# Side-chain changes in a minibinder against 2-C-methyl-D-erythritol 2,4-cyclodiphosphate synthase

The surface covered by the binder was a largely helical patch of 2-C-methyl-D-erythritol 2,4-cyclodiphosphate synthase from Thermotogaceae, where charged side chains lay beside aliphatic ones. The binder was a helical protein of 64 residues. Nothing was tested at the bench: all structures and effects on binding were predicted by a model.

Target sequence: MNLRVGIGTDRHALKKPGKMVLGGVVVSEEVGLKGHSDADVVCHALIDALLGAAALGDIGEYFDQSERWRNASSLVMLKRMRDLLVEKGWTIVNVDVTVTCGAVKLSPFRERMVETLANSLGIDKDSVNVKFKTANNLGFEASEGASAIAVCLISRSSSG

Starting binder: QEMTINELLDMLFEAAERNGYEFSDEEQKLLAETESYYAKGDDKEAKRLLRILIRKMRARAAAQ

Predicted complex (target, then binder):
């Protein structure tokens, strides 16, 4: 069995007015995040983690190649990365994400984020976890933006 | 070996760009729906809708 760990991070500043999408779920119609596409820090951190685990470079190498990908939703981008890993023989074992954001109460959306991410990654929802921090009124995440840290475990089967 | 839905979408966009093809409102709506199912992991439905999209594009292109 060949096991690999990946870690990824992302952060984006708040945009007001705006729509915030995290883990493929709309969590606010009033405040969003600045960035390309939908600025979904959860999906971006996960993509970064998956690329790291598979030693395939970083997110920029895949999204600078066409206008379509620079404007695609982050959930489509996540599914593309999952398919790339599967094509290379990897299985995603589990993922864990911590989101820090003071601007929006995120706990009501946890189950939908887990289900959305699990479906996109093609794994059981019991293998996906999302955790939320409020930043305790400190720093960037308290009032200026949101951040995510993602960790993943991938495996390549060795039959025999 | 069957192409993935994402590979088919990339080929479609590259061909459309190369030929200057402009998607109709109906085609854009169908494409958005295709990408929604793809992102949710439903490759079968995404492929079904993509085949419909390709058929509509071919019919419209032939009428030009």

Each trial altered the baseline, meaning the best design up to that point. The starting binder, which could not be placed on the target with confidence, was the first baseline.

## The second helix and its neighbours

In the first trial, Lys40Gln was predicted to raise affinity. The binder now adopted a defined pose, with Gln40, on its second helix, lightly touching the target's Asn119 and Ser120. So marginal a contact explained little, although removing a positive charge may have eased the approach to a patch bearing lysine and arginines. The variant became the baseline.

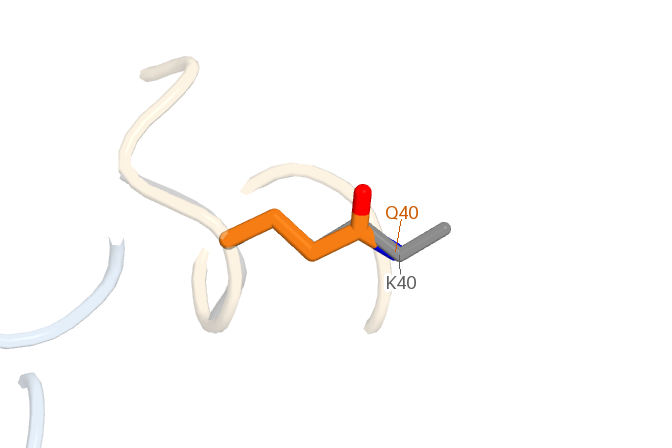
Lys40Gln, with the old side chain in gray and the new in orange; target residues, blue in these close-ups, are too distant to be drawn here. Only one of the repeated predictions is pictured each time, with dashes for its possible hydrogen bonds; the text goes by what most predictions agree on, which may be fewer bonds.

The binder with Glu35Leu was expected to bind far less avidly than the baseline. Glu35, also on the second helix, had only grazed the target's Arg68 and Val76, yet the leucine variant had no reliable pose. Leucine might have suited the valine, but it gave up a negative charge that plausibly complemented the arginine. The change was discarded.

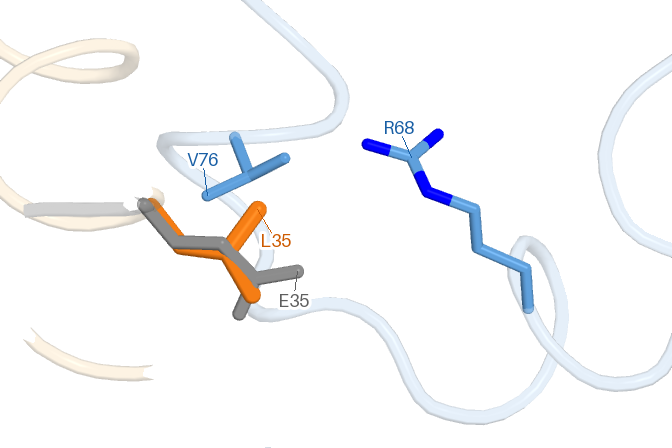
Glu35Leu laid onto the earlier design's pose, beside target Arg68 and Val76.

The Phe13Trp + Glu35Asp + Tyr38His variant was predicted to bind much less tightly. In the baseline, Phe13 on the first helix rested against the target's Arg68, while Tyr38 on the second lay across Val76, Lys79 and Arg80 and hydrogen-bonded to Asp83. The variant could not be placed with confidence and was dropped. Histidine offered less surface and reach than tyrosine, and aspartate shortened the acid at position 35, but no single change could be blamed.

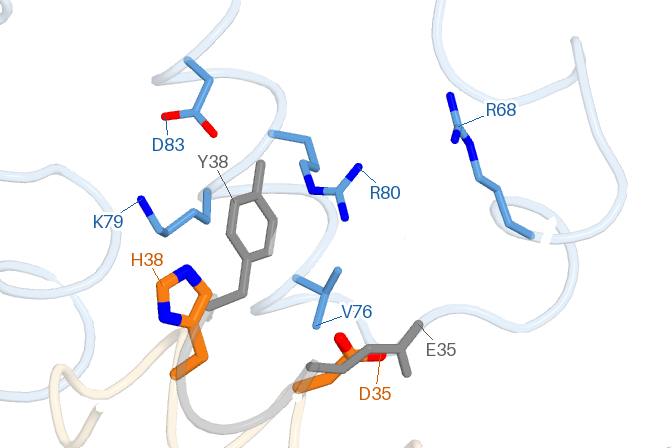
Tyr38His and Glu35Asp, with target Arg68, Val76, Lys79, Arg80 and Asp83.

Asp10Asn + Glu35Thr + Gln40Leu appeared in the model to impair binding severely. Asp10, on the first helix, had formed a salt bridge with the target's Arg80, whereas Glu35 and Gln40 made only glancing contacts. No dependable pose remained, and the baseline stood. Removing two acids opposite a basic surface was a plausible cause, although the changes were not separated.

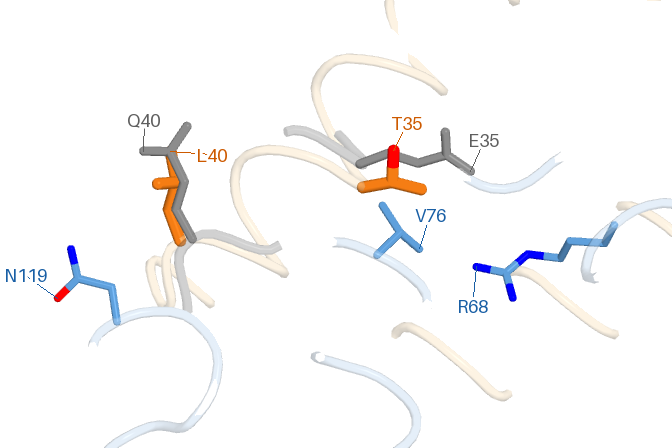
Glu35Thr and Gln40Leu laid onto the earlier design's pose, with target Arg68, Val76 and Asn119.

## The first helix and the target's arginines

The computed effect of Glu7Ser + Phe13Trp + Asp42Asn was a large rise in affinity. Neither position 7, on the first helix, nor position 42, in a loop, touched the target consistently before or after. Tryptophan took over the packing of Phe13 against the target's Arg68, and its broader, electron-rich ring may have made a better partner for the flat, positive guanidinium group. This trial alone could not apportion the credit, and all three changes were carried forward.

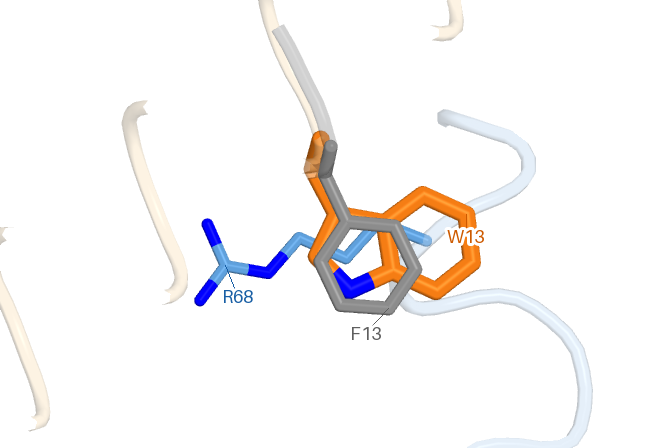
Phe13Trp beside target Arg68.

With Asn6Ser + Leu9Val + Asp10Pro, the binder was expected to bind far less avidly than the new baseline. On the first helix, Asn6 had hydrogen-bonded to the target's Arg80 and Asp83, Leu9 had brushed Arg68, and Asp10 by now formed salt bridges with both arginines. The variant lacked a credible pose and was set aside. Proline both removed the acid and introduced a residue that disrupts helices, making it a likely but unproven culprit.

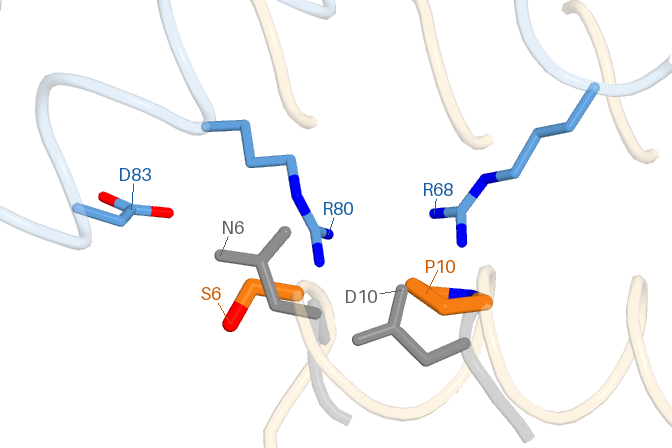
Asn6Ser and Asp10Pro laid onto the earlier design's pose, with target Arg68, Arg80 and Asp83.

The Trp13Tyr variant was predicted to bind much less tightly. The indole had lain against the target's Arg68, and with tyrosine in its place the binder's position became uncertain. Aromatic character alone was apparently insufficient, perhaps because a single ring covered less of the arginine. Tryptophan was retained.

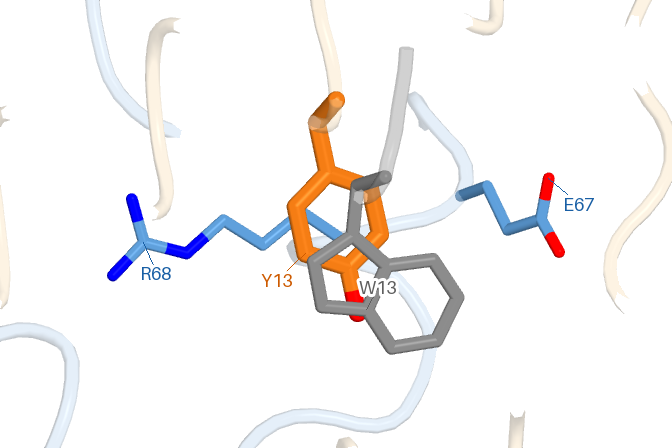
Trp13Tyr, with target Glu67 and Arg68.

## Around the target's Val76

Glu17Thr + Tyr38Leu + Gln40Thr appeared, by prediction, to weaken binding greatly. The binder's Glu17, on the first helix, had only skimmed the target's Arg68, as Gln40 had Asn119 and Ser120. Tyr38, in contrast, packed against Val76, Lys79 and Arg80 and hydrogen-bonded to Asp83 and the Arg80 backbone. Leucine could supply neither a ring nor a hydroxyl, which may explain why no firm pose was found, though the threonines could also have contributed. None of these changes was kept.

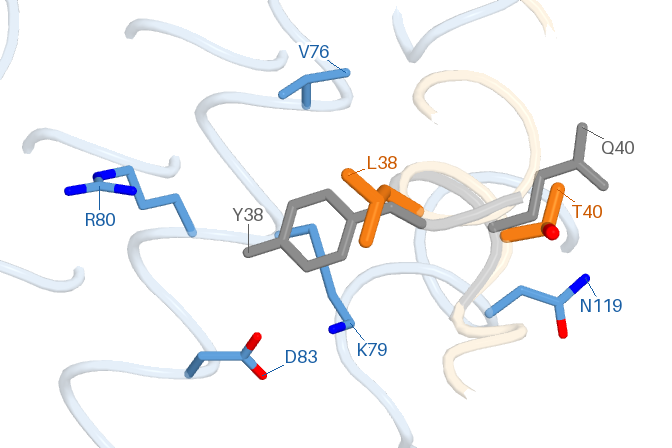
Tyr38Leu and Gln40Thr laid onto the earlier design's pose, with target Val76, Lys79, Arg80, Asp83 and Asn119.

Glu35Lys lowered the predicted affinity sharply. The binder's Glu35 by then made only a faint contact with the target's Val76, but reversing its charge left no reliable pose. As with leucine, this suggested that the acid acted through longer-range attraction to the basic patch, which lysine would turn into repulsion. The baseline was unchanged.

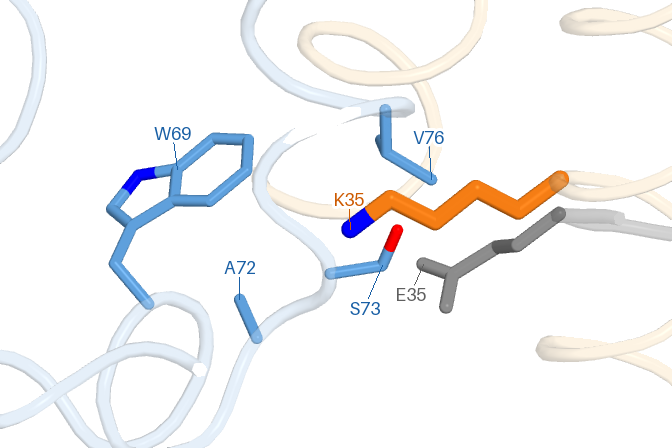
Glu35Lys laid onto the earlier design's pose, with target Trp69, Ala72, Ser73 and Val76.

The binder carrying Ser36Ala was expected to bind far less avidly. Ser36, on the second helix, had no persistent contact with the target, and alanine is normally well tolerated in helices, yet the pose became uncertain. The contacts offered no explanation, and serine stayed.

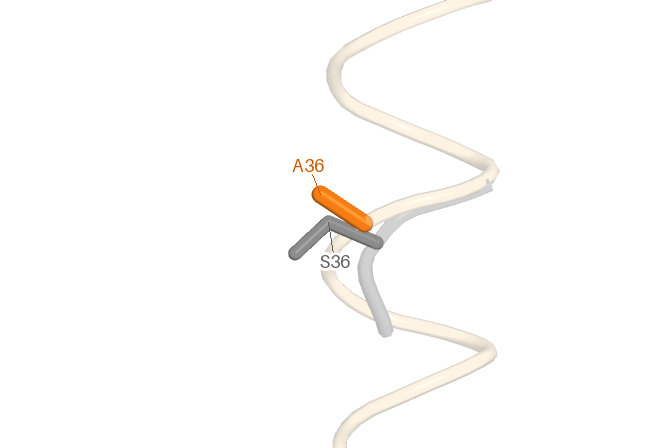
Ser36Ala, with no target residue near enough to be drawn.

The Ala39Pro variant was modelled as binding much less tightly. The binder's Ala39 had nestled against the target's Leu75 and Val76, with its backbone hydrogen-bonded to Ser120. Proline probably distorted the second helix just where it approached the target closely, and the variant could not be confidently positioned. It was rejected.

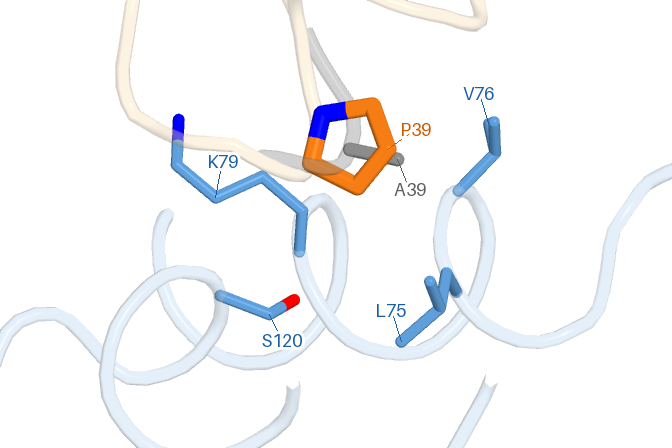
Ala39Pro, with target Leu75, Val76, Lys79 and Ser120.

## The periphery and the central contacts

Gln28Lys appeared to improve predicted binding. Neither glutamine nor lysine at this position on the second helix made a lasting contact with the target, so the contacts did not account for the gain. An effect within the binder itself was possible. The variant became the baseline.

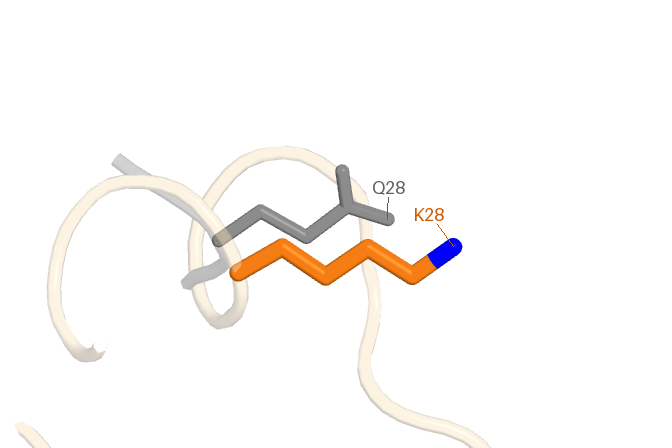
Gln28Lys, with no target residue near enough to be drawn.

Trp13Phe was predicted to reduce affinity greatly. Phenylalanine still packed against the target's Arg68, and the binder's Tyr38 gained packing against Arg80, but this evidently did not make up for the smaller ring. Because it restored the original residue in isolation, this trial supported a substantial role for tryptophan in the earlier gain from Glu7Ser + Phe13Trp + Asp42Asn. Trp13 remained.

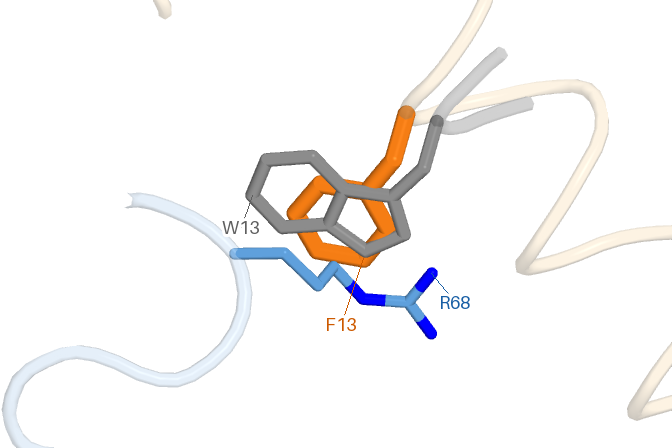
Trp13Phe beside target Arg68.

With Glu35Gln, the binder was expected to bind less avidly than the baseline. Glutamine preserved the pose and the light touch on the target's Val76, and the penalty was milder than with leucine or lysine. Since the amide has nearly the shape of the acid, the loss pointed to charge, with shape and polarity perhaps providing partial compensation. Glutamate was kept.

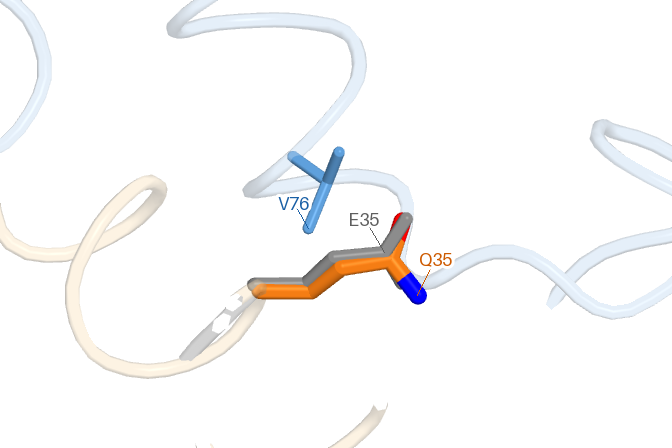
Glu35Gln beside target Val76.

The Trp13Leu variant was predicted to bind far less tightly. Replacing the ring that lay against the target's Arg68 with a branched aliphatic group left no trustworthy pose, and the change was abandoned. Together with the tyrosine and phenylalanine variants, this suggested that the site favored a broad aromatic face over mere hydrophobicity.

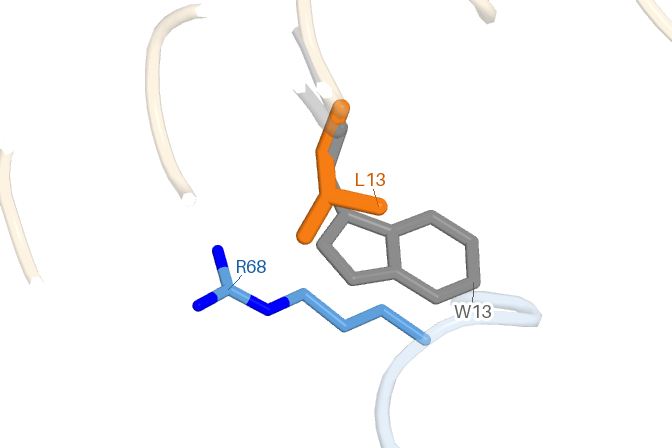
Trp13Leu laid onto the earlier design's pose, beside target Arg68.

## Around the target's Arg80 and Asp83

Asp10Asn + Tyr38Phe + Gln40Leu appeared in the model to impair binding severely. Asparagine lacked the charge for Asp10's salt bridges to the target's Arg68 and Arg80. Phenylalanine kept a ring that might pack against Val76 and Lys79, but lacked the hydroxyl for hydrogen bonding to Asp83 and the Arg80 backbone. Leucine replaced a polar residue at the rim near Asn119 and Ser120. Which of these cost the binder its defined pose was unresolved, and none was adopted.

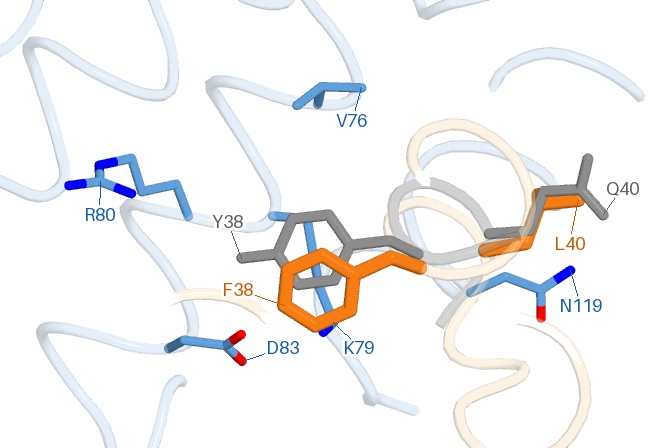
Tyr38Phe and Gln40Leu laid onto the earlier design's pose, with target Val76, Lys79, Arg80, Asp83 and Asn119.

Asn6Gln left the predicted affinity about the same. The binder's Asn6, which in this baseline hydrogen-bonded only to the target's Arg80, gave way to a glutamine that packed against Arg80 and Asp83, and Tyr38 gained packing against both. The new packing may have roughly offset the lost bond. The baseline was not replaced.

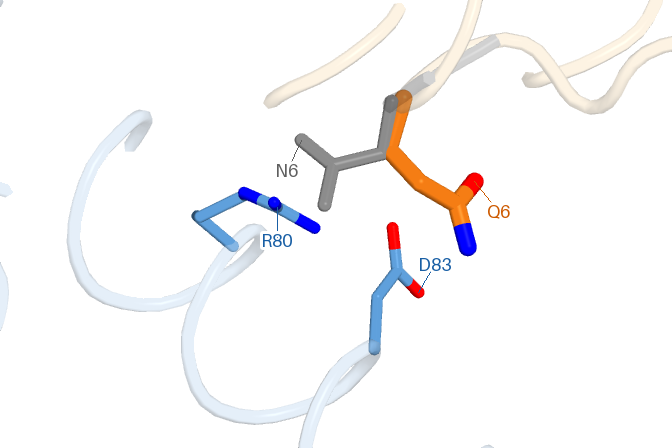
Asn6Gln, with target Arg80 and Asp83.

The binder with Asn6Ala was expected to bind more avidly than the baseline. Alanine likewise exchanged the hydrogen bond for packing against the target's Arg80 and Asp83, and the binder's Tyr38 gained packing against Arg80. Since glutamine had made similar contacts without benefit, alanine's advantage may have come from its compactness and strong preference for helices. The change was kept.

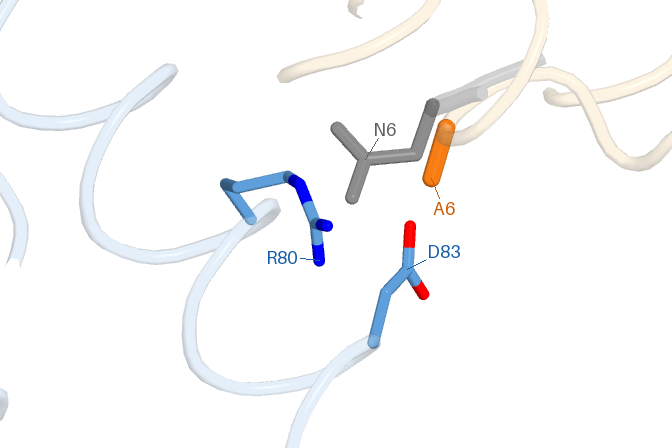
Asn6Ala, with target Arg80 and Asp83.

## The resulting interface

The best design carried Asn6Ala + Glu7Ser + Phe13Trp + Gln28Lys + Lys40Gln + Asp42Asn. It had a confidently modelled interface and was predicted to bind far better than the starting binder.

Final binder: QEMTIASLLDMLWEAAERNGYEFSDEEKKLLAETESYYAQGNDKEAKRLLRILIRKMRARAAAQ

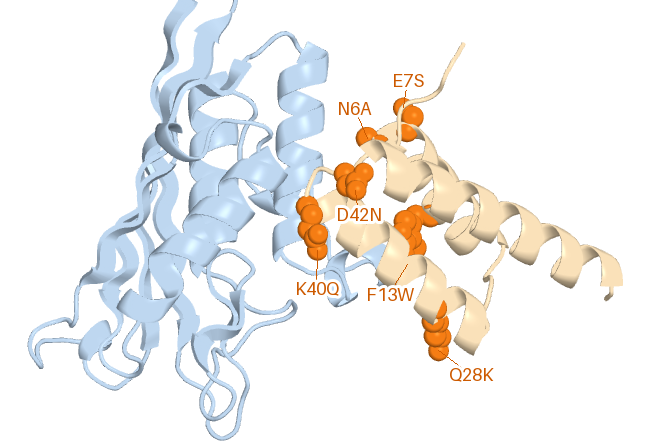
The final complex, with the target in pale blue, the binder in pale orange and side chains that differ from the start as orange spheres.

On the binder's first helix, the predictions favored tryptophan at position 13 against the target's Arg68, an aspartate at position 10 bridging Arg68 and Arg80, and a small alanine at position 6 beside Arg80 and Asp83. On the second helix, they favored tyrosine at position 38, lying across the target's Val76, Lys79, Arg80 and Asp83 and hydrogen-bonding to the last. Alanine at position 39 suited the close approach to Leu75, Val76 and Ser120. The binder's Asp10 and Tyr38 were only ever changed in combination, so their importance was partly inferred from their contacts. Its Asp43, on the third helix and never varied, formed a salt bridge with the target's Lys79 but also lay near the like charge of Asp83.

At the binder's margins, the predictions favored glutamate at position 35, glutamine over lysine at 40 and, for unexplained reasons, serine at 36 and lysine at 28. They argued against smaller side chains at position 13, proline in the contacting helices, and neutralizing or reversing the acids that faced the target's basic patch.